Editing a minibinder against a bacterial DUF1572 domain-containing protein

Target sequence: MKDLAERALSQMGEEDFFWRPHPESNSISVLMKHLSGNLLSRWTDFLTSDGEKPWRRRDEEFEEERLSREELFSRWEKAWEGVFKTLESLTPQDLSRQVTIRGKAQPALSAIQQQLYHTAYHVGQLVYLAKARAGDSWQPLTVPRRR

Starting binder, 78 residues: FMSPETKEEGKEMKEMAKDPEMKEVFKMMQKEAIQYLLRLVRGLPKEDPKKYKENLDNVNEFIRAMADILGEPPAFFQ

Co-folded model of the target and the binder:
Amino acid sequence: MKDLAERALSQMGEEDFFWRPHPESNSISVLMKHLSGNLLSRWTDFLTSDGEKPWRRRDEEFEEERLSREELFSRWEKAWEGVFKTLESLTPQDLSRQVTIRGKAQPALSAIQQQLYHTAYHVGQLVYLAKARAGDSWQPLTVPRRR
Amino acid sequence: FMSPETKEEGKEMKEMAKDPEMKEVFKMMQKEAIQYLLRLVRGLPKEDPKKYKENLDNVNEFIRAMADILGEPPAFFQ
């Protein structure tokens, strides 16, 4: 999932991160802030703490904020590092352990599946928005690279 | 797993998947996610067939939800 999003984001210039197709739409920068915040919150201490961390500032993720490309990707890479470390550490025996998200208990497998679905949604949004912004300059992600 | 928020996300993905490239992008992500989930479920020792069955049924629900985004019949696992 990360690679597909990054292939789309690599086609965006600095200002494209703040473009909105409509005034009420989320820009690429907002979507990156939200997904990065969600991933870090859900996957940090996945088996031992609530999926909604008290330090998370979710409302701030949706605010207009002109973060640099470097800051957006710094948050992005930190969040994805936590995801991959957790996914690599999980064992089959962990699947039935009870975890909570906003206090709601569920098996770890159910939380993993919810998170994979949510991540696919936001990566899809990022790709879709980047494609719309690039217009005729878009380089398709589903065509094998030539070279 | 299918909360009202999750159902709304599915509707939006289904709309995006009307674009053939987006449909293929979602299919690529589906394949990656299902491969991971099945690796964990099938790696579980089979000392408790009921628990193994419950986990597999949960993965098949995820498979159905992802197939619905693509407008395709689900390929359930046994």

The site on this DUF1572 domain-containing protein is mostly helical. The binder's three helices gather around the target stretch from Leu109 to Lys131, with flanking contacts near target Met1, Pro92 and Trp138. All structures and binding outcomes here come from computation, and none has been measured. Each step edits the incumbent, the best design so far. Residues belong to the binder unless marked as the target's.

Step 1. Note on aspartate in place of Glu21 and tyrosine in place of Leu37: predicted binding goes down. Glu21 forms a salt bridge with target Lys131, rests against target Trp138 and Pro140, and hydrogen-bonds to that tryptophan and the target Leu141 backbone. Aspartate, one carbon shorter, holds only the lysine. Tyr37 adds contacts, but nearby Ala33 loses target Leu116. Either lost reach or added bulk could be responsible, and both edits are dropped.

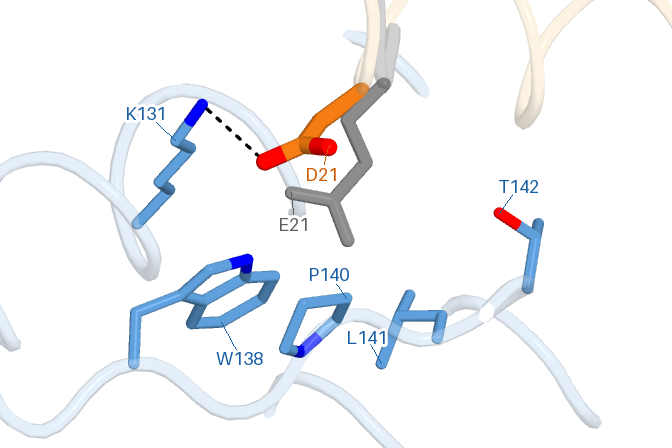
Aspartate in place of Glu21 near target Lys131, Trp138, Pro140 and Leu141, with the old side chain gray, the new one orange and target residues blue. Only one of the repeated predictions is pictured each time, with dashes for its possible hydrogen bonds; only those that persist from model to model count as bonds in the text.

Step 2. Put simply, phenylalanine in place of Glu12 with leucine in place of Phe62 is predicted to make the binder stick far less tightly. Position 12 trades its hydrogen bond to target Tyr121 for packing against target Gln125 and Tyr128. Leu62 keeps target Gln113 but loses target Leu116 and Tyr117, and Thr6 and Met13 also leave that tyrosine. The pair seems to loosen the hold on both target rings and is discarded.

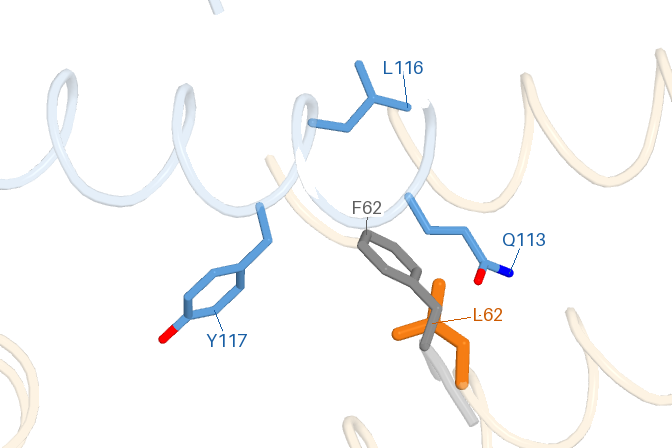
Leucine in place of Phe62, with target Gln113, Leu116 and Tyr117.

Step 3. Entry for lysine in place of Glu9 and alanine in place of Asn55. Predicted verdict: equivalent binder. Lys9 lies against target His118 and Tyr121 without the glutamate's hydrogen bond to the histidine, while Ala55 only grazes target Leu109, where the asparagine packs. Neither original interaction looks essential. The incumbent stays.

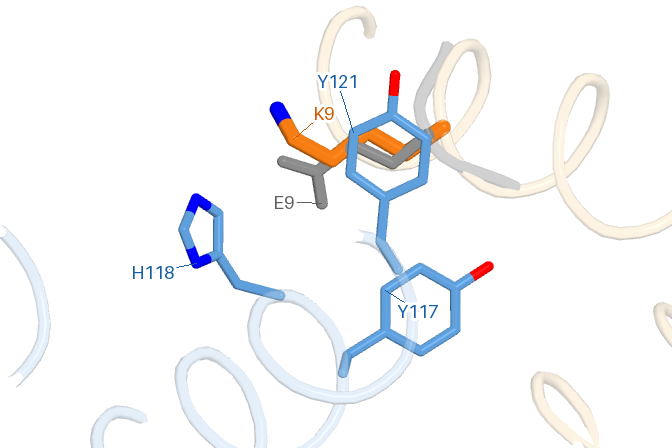
Lysine in place of Glu9, with target Tyr117, His118 and Tyr121.

Step 4. Glycine in place of Asp19 and phenylalanine in place of Tyr36 are expected to render the binder less potent at binding than the incumbent. Glycine gives up a salt bridge to target Lys131. Phe36 still meets target Leu87 but lacks the hydroxyl that bonds to its backbone. Each edit removes a polar link, so the cost cannot be assigned. Neither is kept.

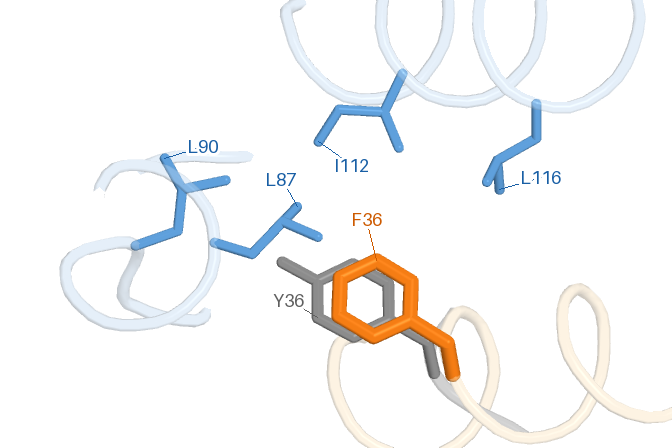
Phenylalanine in place of Tyr36, with target Leu87, Leu90, Ile112 and Leu116.

Step 5. For predicted binding, phenylalanine in place of Pro4 with methionine in place of Gln30 is beneficial. Neither old residue has a steady target contact, nor does Phe4, and Met30 only brushes target Ala120. Elsewhere, Thr6 and Gly10 gain backbone hydrogen bonds to target Tyr117, while Asn58 and Val59 lose theirs to target Gln113. The benefit may be indirect, perhaps a resettling of the helices. This variant becomes the incumbent.

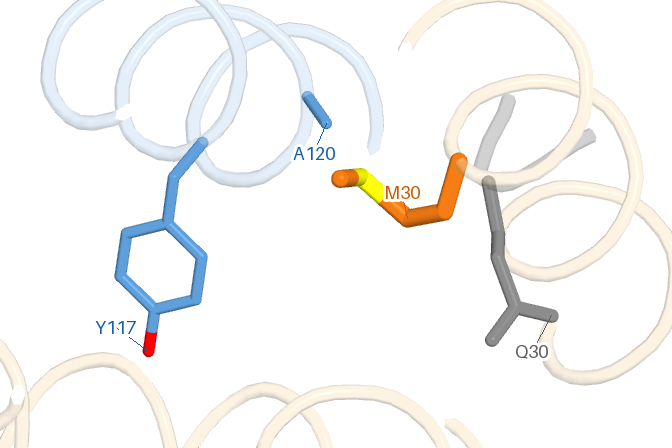
Methionine in place of Gln30, with target Tyr117 and Ala120.

Step 6. Note on proline in place of Phe1 and phenylalanine in place of Thr6: modelled binding stays put. Pro1 lets go of target Tyr117, while Phe6 keeps the threonine's packing and backbone hydrogen bond there, plausibly because such a bond needs no particular side chain. The incumbent is unchanged.

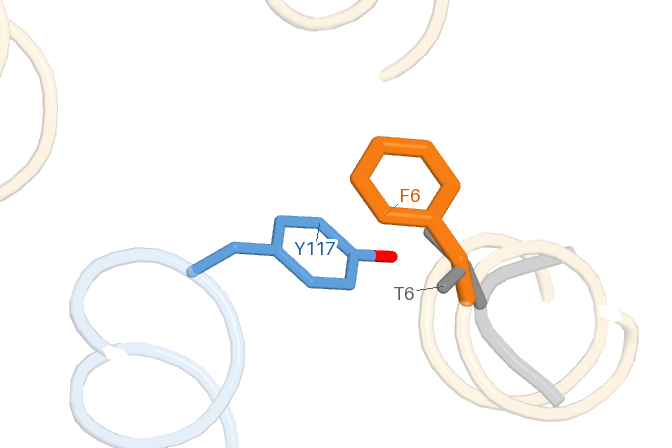
Phenylalanine in place of Thr6, with target Tyr117.

Step 7. Put simply, threonine in place of Ala33 and valine in place of Leu37 are predicted to leave the binder sticking much as before. Thr33 retains target Leu116. Val37 exchanges target Ile112, Gln113 and Leu116 for target Leu109, and Val41 picks up target Leu95. This largely hydrophobic patch appears to allow some repacking, but the edits are not adopted.

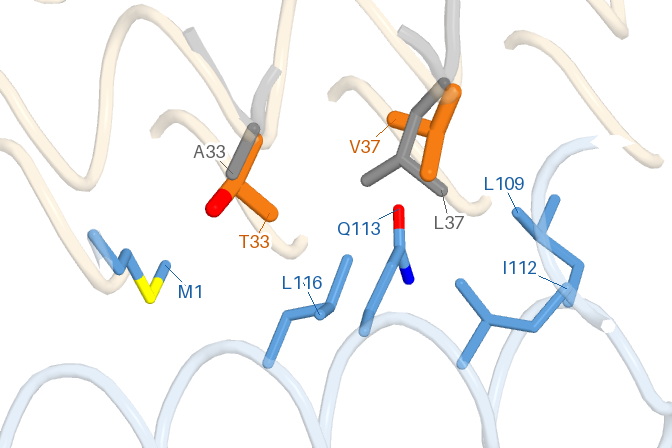
Valine in place of Leu37 and threonine in place of Ala33, with target Leu109, Ile112, Gln113 and Leu116.

Step 8. Entry for tyrosine in place of Phe1 and serine in place of Glu21. Computed verdict: impaired binder. Tyr1 loses target Tyr117. Ser21 reduces the salt bridge with target Lys131 to a hydrogen bond and misses target Trp138, Pro140 and Leu141. Since step 6 tolerates losing the Phe1 contact, the serine is the likelier cause. Both edits are set aside.

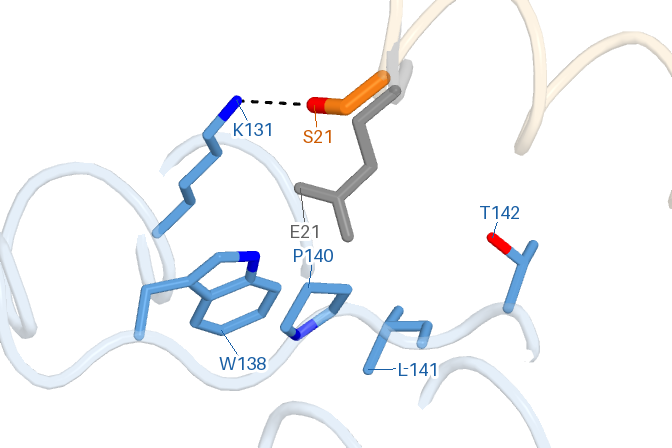
Serine in place of Glu21, with target Lys131, Trp138, Pro140 and Leu141.

Step 9. Isoleucine in place of Glu12 and aspartate in place of Glu21 are expected to render the binder far less potent at binding. Ile12 touches target Tyr121 and Gln125, but its side chain cannot hydrogen-bond, and Thr6 and Glu9 lose target Tyr117. Asp21 again keeps the salt bridge without the target loop, suggesting that charge alone is insufficient. The incumbent stands.

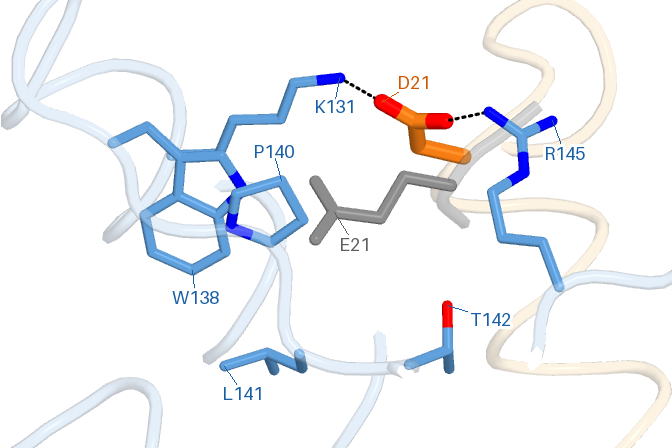
Aspartate in place of Glu21, with target Lys131, Trp138, Pro140, Leu141 and Arg145.

Step 10. For computed binding, alanine in place of Gly10 with lysine in place of Pro45 is beneficial. Ala10 preserves the backbone hydrogen bond to target Tyr117, and Lys45 gives up a faint touch on target Gln93. The contacts do not explain the gain, though both new residues generally suit helices better than those they replace. Both edits join the incumbent.

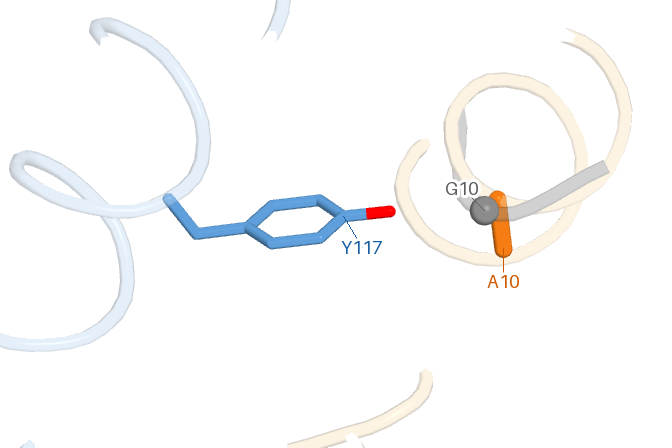
Alanine in place of Gly10, with target Tyr117.

Step 11. Note on glutamate in place of Leu44 and phenylalanine in place of Met66: predicted binding goes down. Both positions keep their partners, target Pro92 and Tyr117 respectively, but Leu37 loses target Ile112 and Asn55 loses target Leu95 and Ser96. A charge against nonpolar proline, or a rigid ring replacing flexible methionine, may disturb the fit. The pair is dropped.

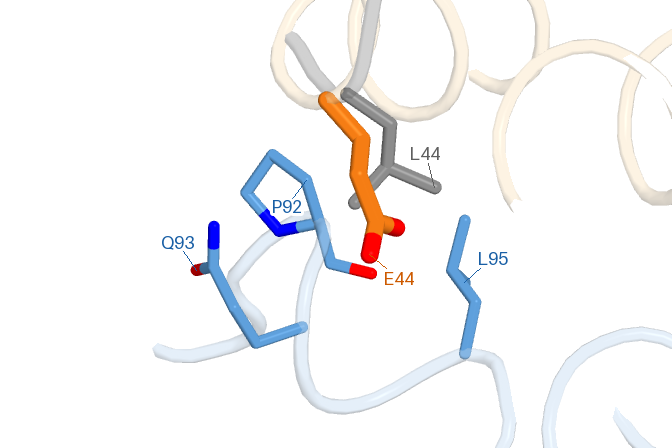
Glutamate in place of Leu44, with target Pro92, Gln93 and Leu95.

Step 12. Put simply, with serine in place of Met28 and threonine in place of Ala33, the modelled binder sticks about as tightly as before. Ser28 sheds only marginal contacts with target Leu4 and Thr142. Thr33 again holds target Leu116, although Leu37 loses it along with target Ile112. The incumbent remains.

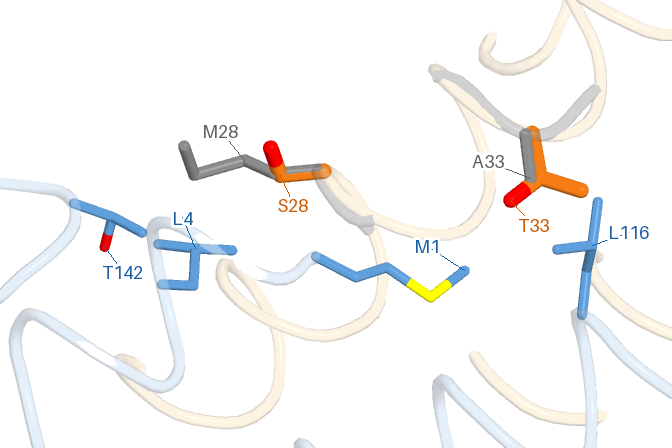
Threonine in place of Ala33 and serine in place of Met28, with target Leu4, Leu116 and Thr142.

Step 13. Entry for tyrosine in place of Phe1 and arginine in place of Met66. Predicted verdict: severely impaired binder. Tyr1 leaves target Tyr117. Arg66 still lies against that ring, but Thr6 loses its hydrogen bond to it and Glu9 its packing. Together with step 11, this hints that position 66 accepts extra bulk poorly, though neither step isolates it. Nothing carries forward.

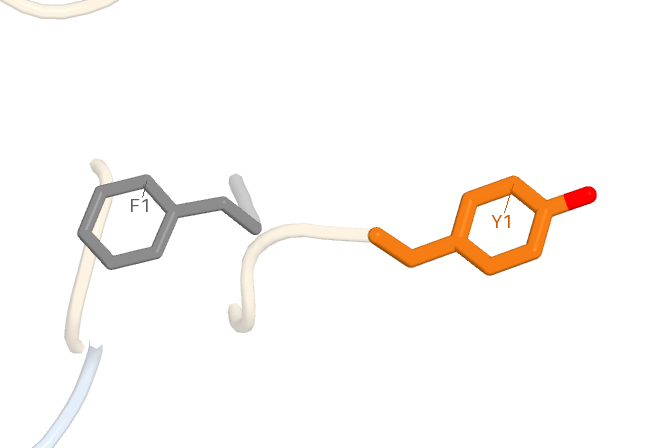
Tyrosine in place of Phe1, with the old binder laid onto the new pose.

Step 14. Methionine in place of Phe1 and leucine in place of Met28 are expected to leave the binder about as potent at binding as the incumbent, which is retained. Position 1 again loses target Tyr117, and Leu28 keeps a glancing contact with target Thr142 while losing target Leu4. Both positions look peripheral.

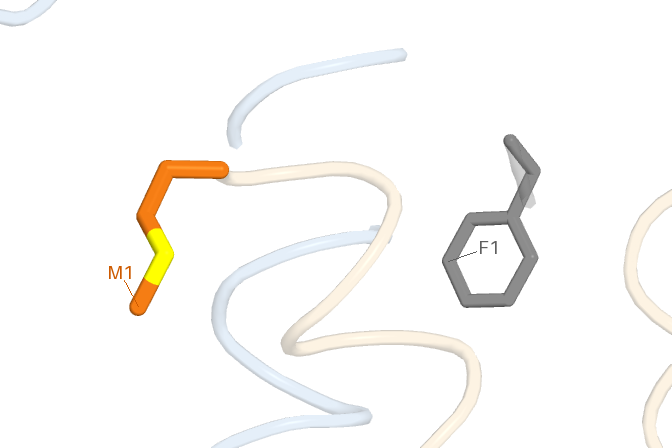
Methionine in place of Phe1, with the old binder superimposed on the new pose.

Step 15. For predicted binding, alanine in place of both Met29 and Asn55 is detrimental. Met29 nestles among target Met1, Leu4, Ala120 and Val123, and alanine reaches only the first. Ala55 loses target Leu95 and the hydrogen bond to target Ser96, and just skims target Leu109. Step 3 tolerates Ala55, which points to lost hydrophobic packing at position 29, although Asn55 is more engaged in this incumbent. Neither edit is kept.

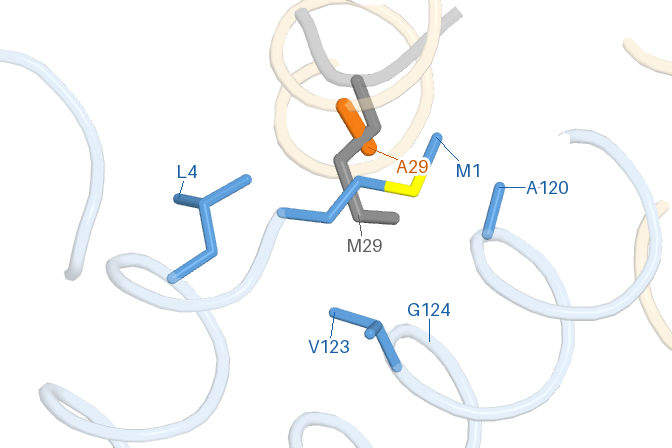
Alanine in place of Met29, with target Met1, Leu4, Ala120 and Val123.

Step 16. Note on histidine in place of Glu9 and aspartate in place of Glu32: computed binding stays put. His9 lies against target Tyr117 and Tyr121 as the glutamate does, and Asp32 loses only a slight touch on target Met1. With packing largely preserved, little seems to change, and the incumbent stays.

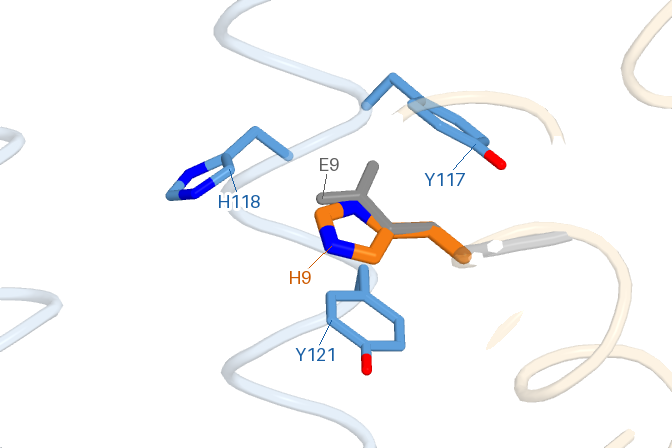
Histidine in place of Glu9, with target Tyr117, His118 and Tyr121.

The best design overall comes from step 10 and carries Phe4, Ala10, Met30 and Lys45. It is predicted to bind better than the start, with a confidently modelled interface.

Final sequence: FMSFETKEEAKEMKEMAKDPEMKEVFKMMMKEAIQYLLRLVRGLKKEDPKKYKENLDNVNEFIRAMADILGEPPAFFQ

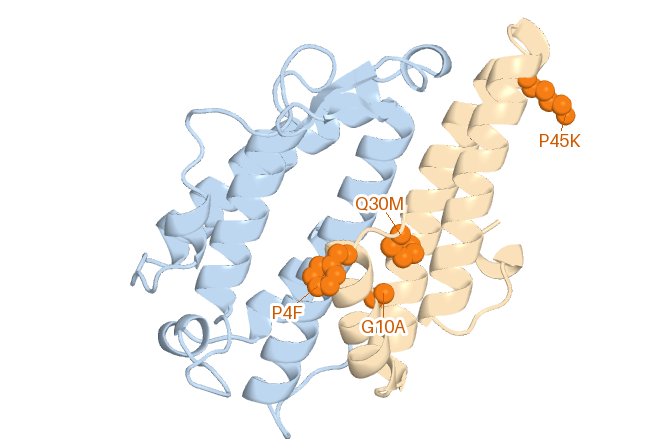
The whole final complex, with the target pale blue, the binder pale orange and side chains that differ from the start as orange spheres.

Because every step pairs edits, preferences at single positions are inferences. The predictions favor glutamate at position 21, long enough to join target Lys131 to the loop around target Trp138, and glutamate at 12, hydrogen-bonded to target Tyr121. They favor enclosing target Tyr117 with Met13, Phe62, Met66 and the first helix's backbone, and placing a long hydrophobic side chain at 29. Asp19, Tyr36 and nonpolar Leu44 also appear worth keeping, while positions 9, 28, 32 and 33 accept some variation. The predicted gains accompany replacement of helical proline and glycine, along with Met30. The changes to avoid are shortening residue 21, making 12 hydrophobic, shrinking 29 or 62, charging 44 and enlarging 66.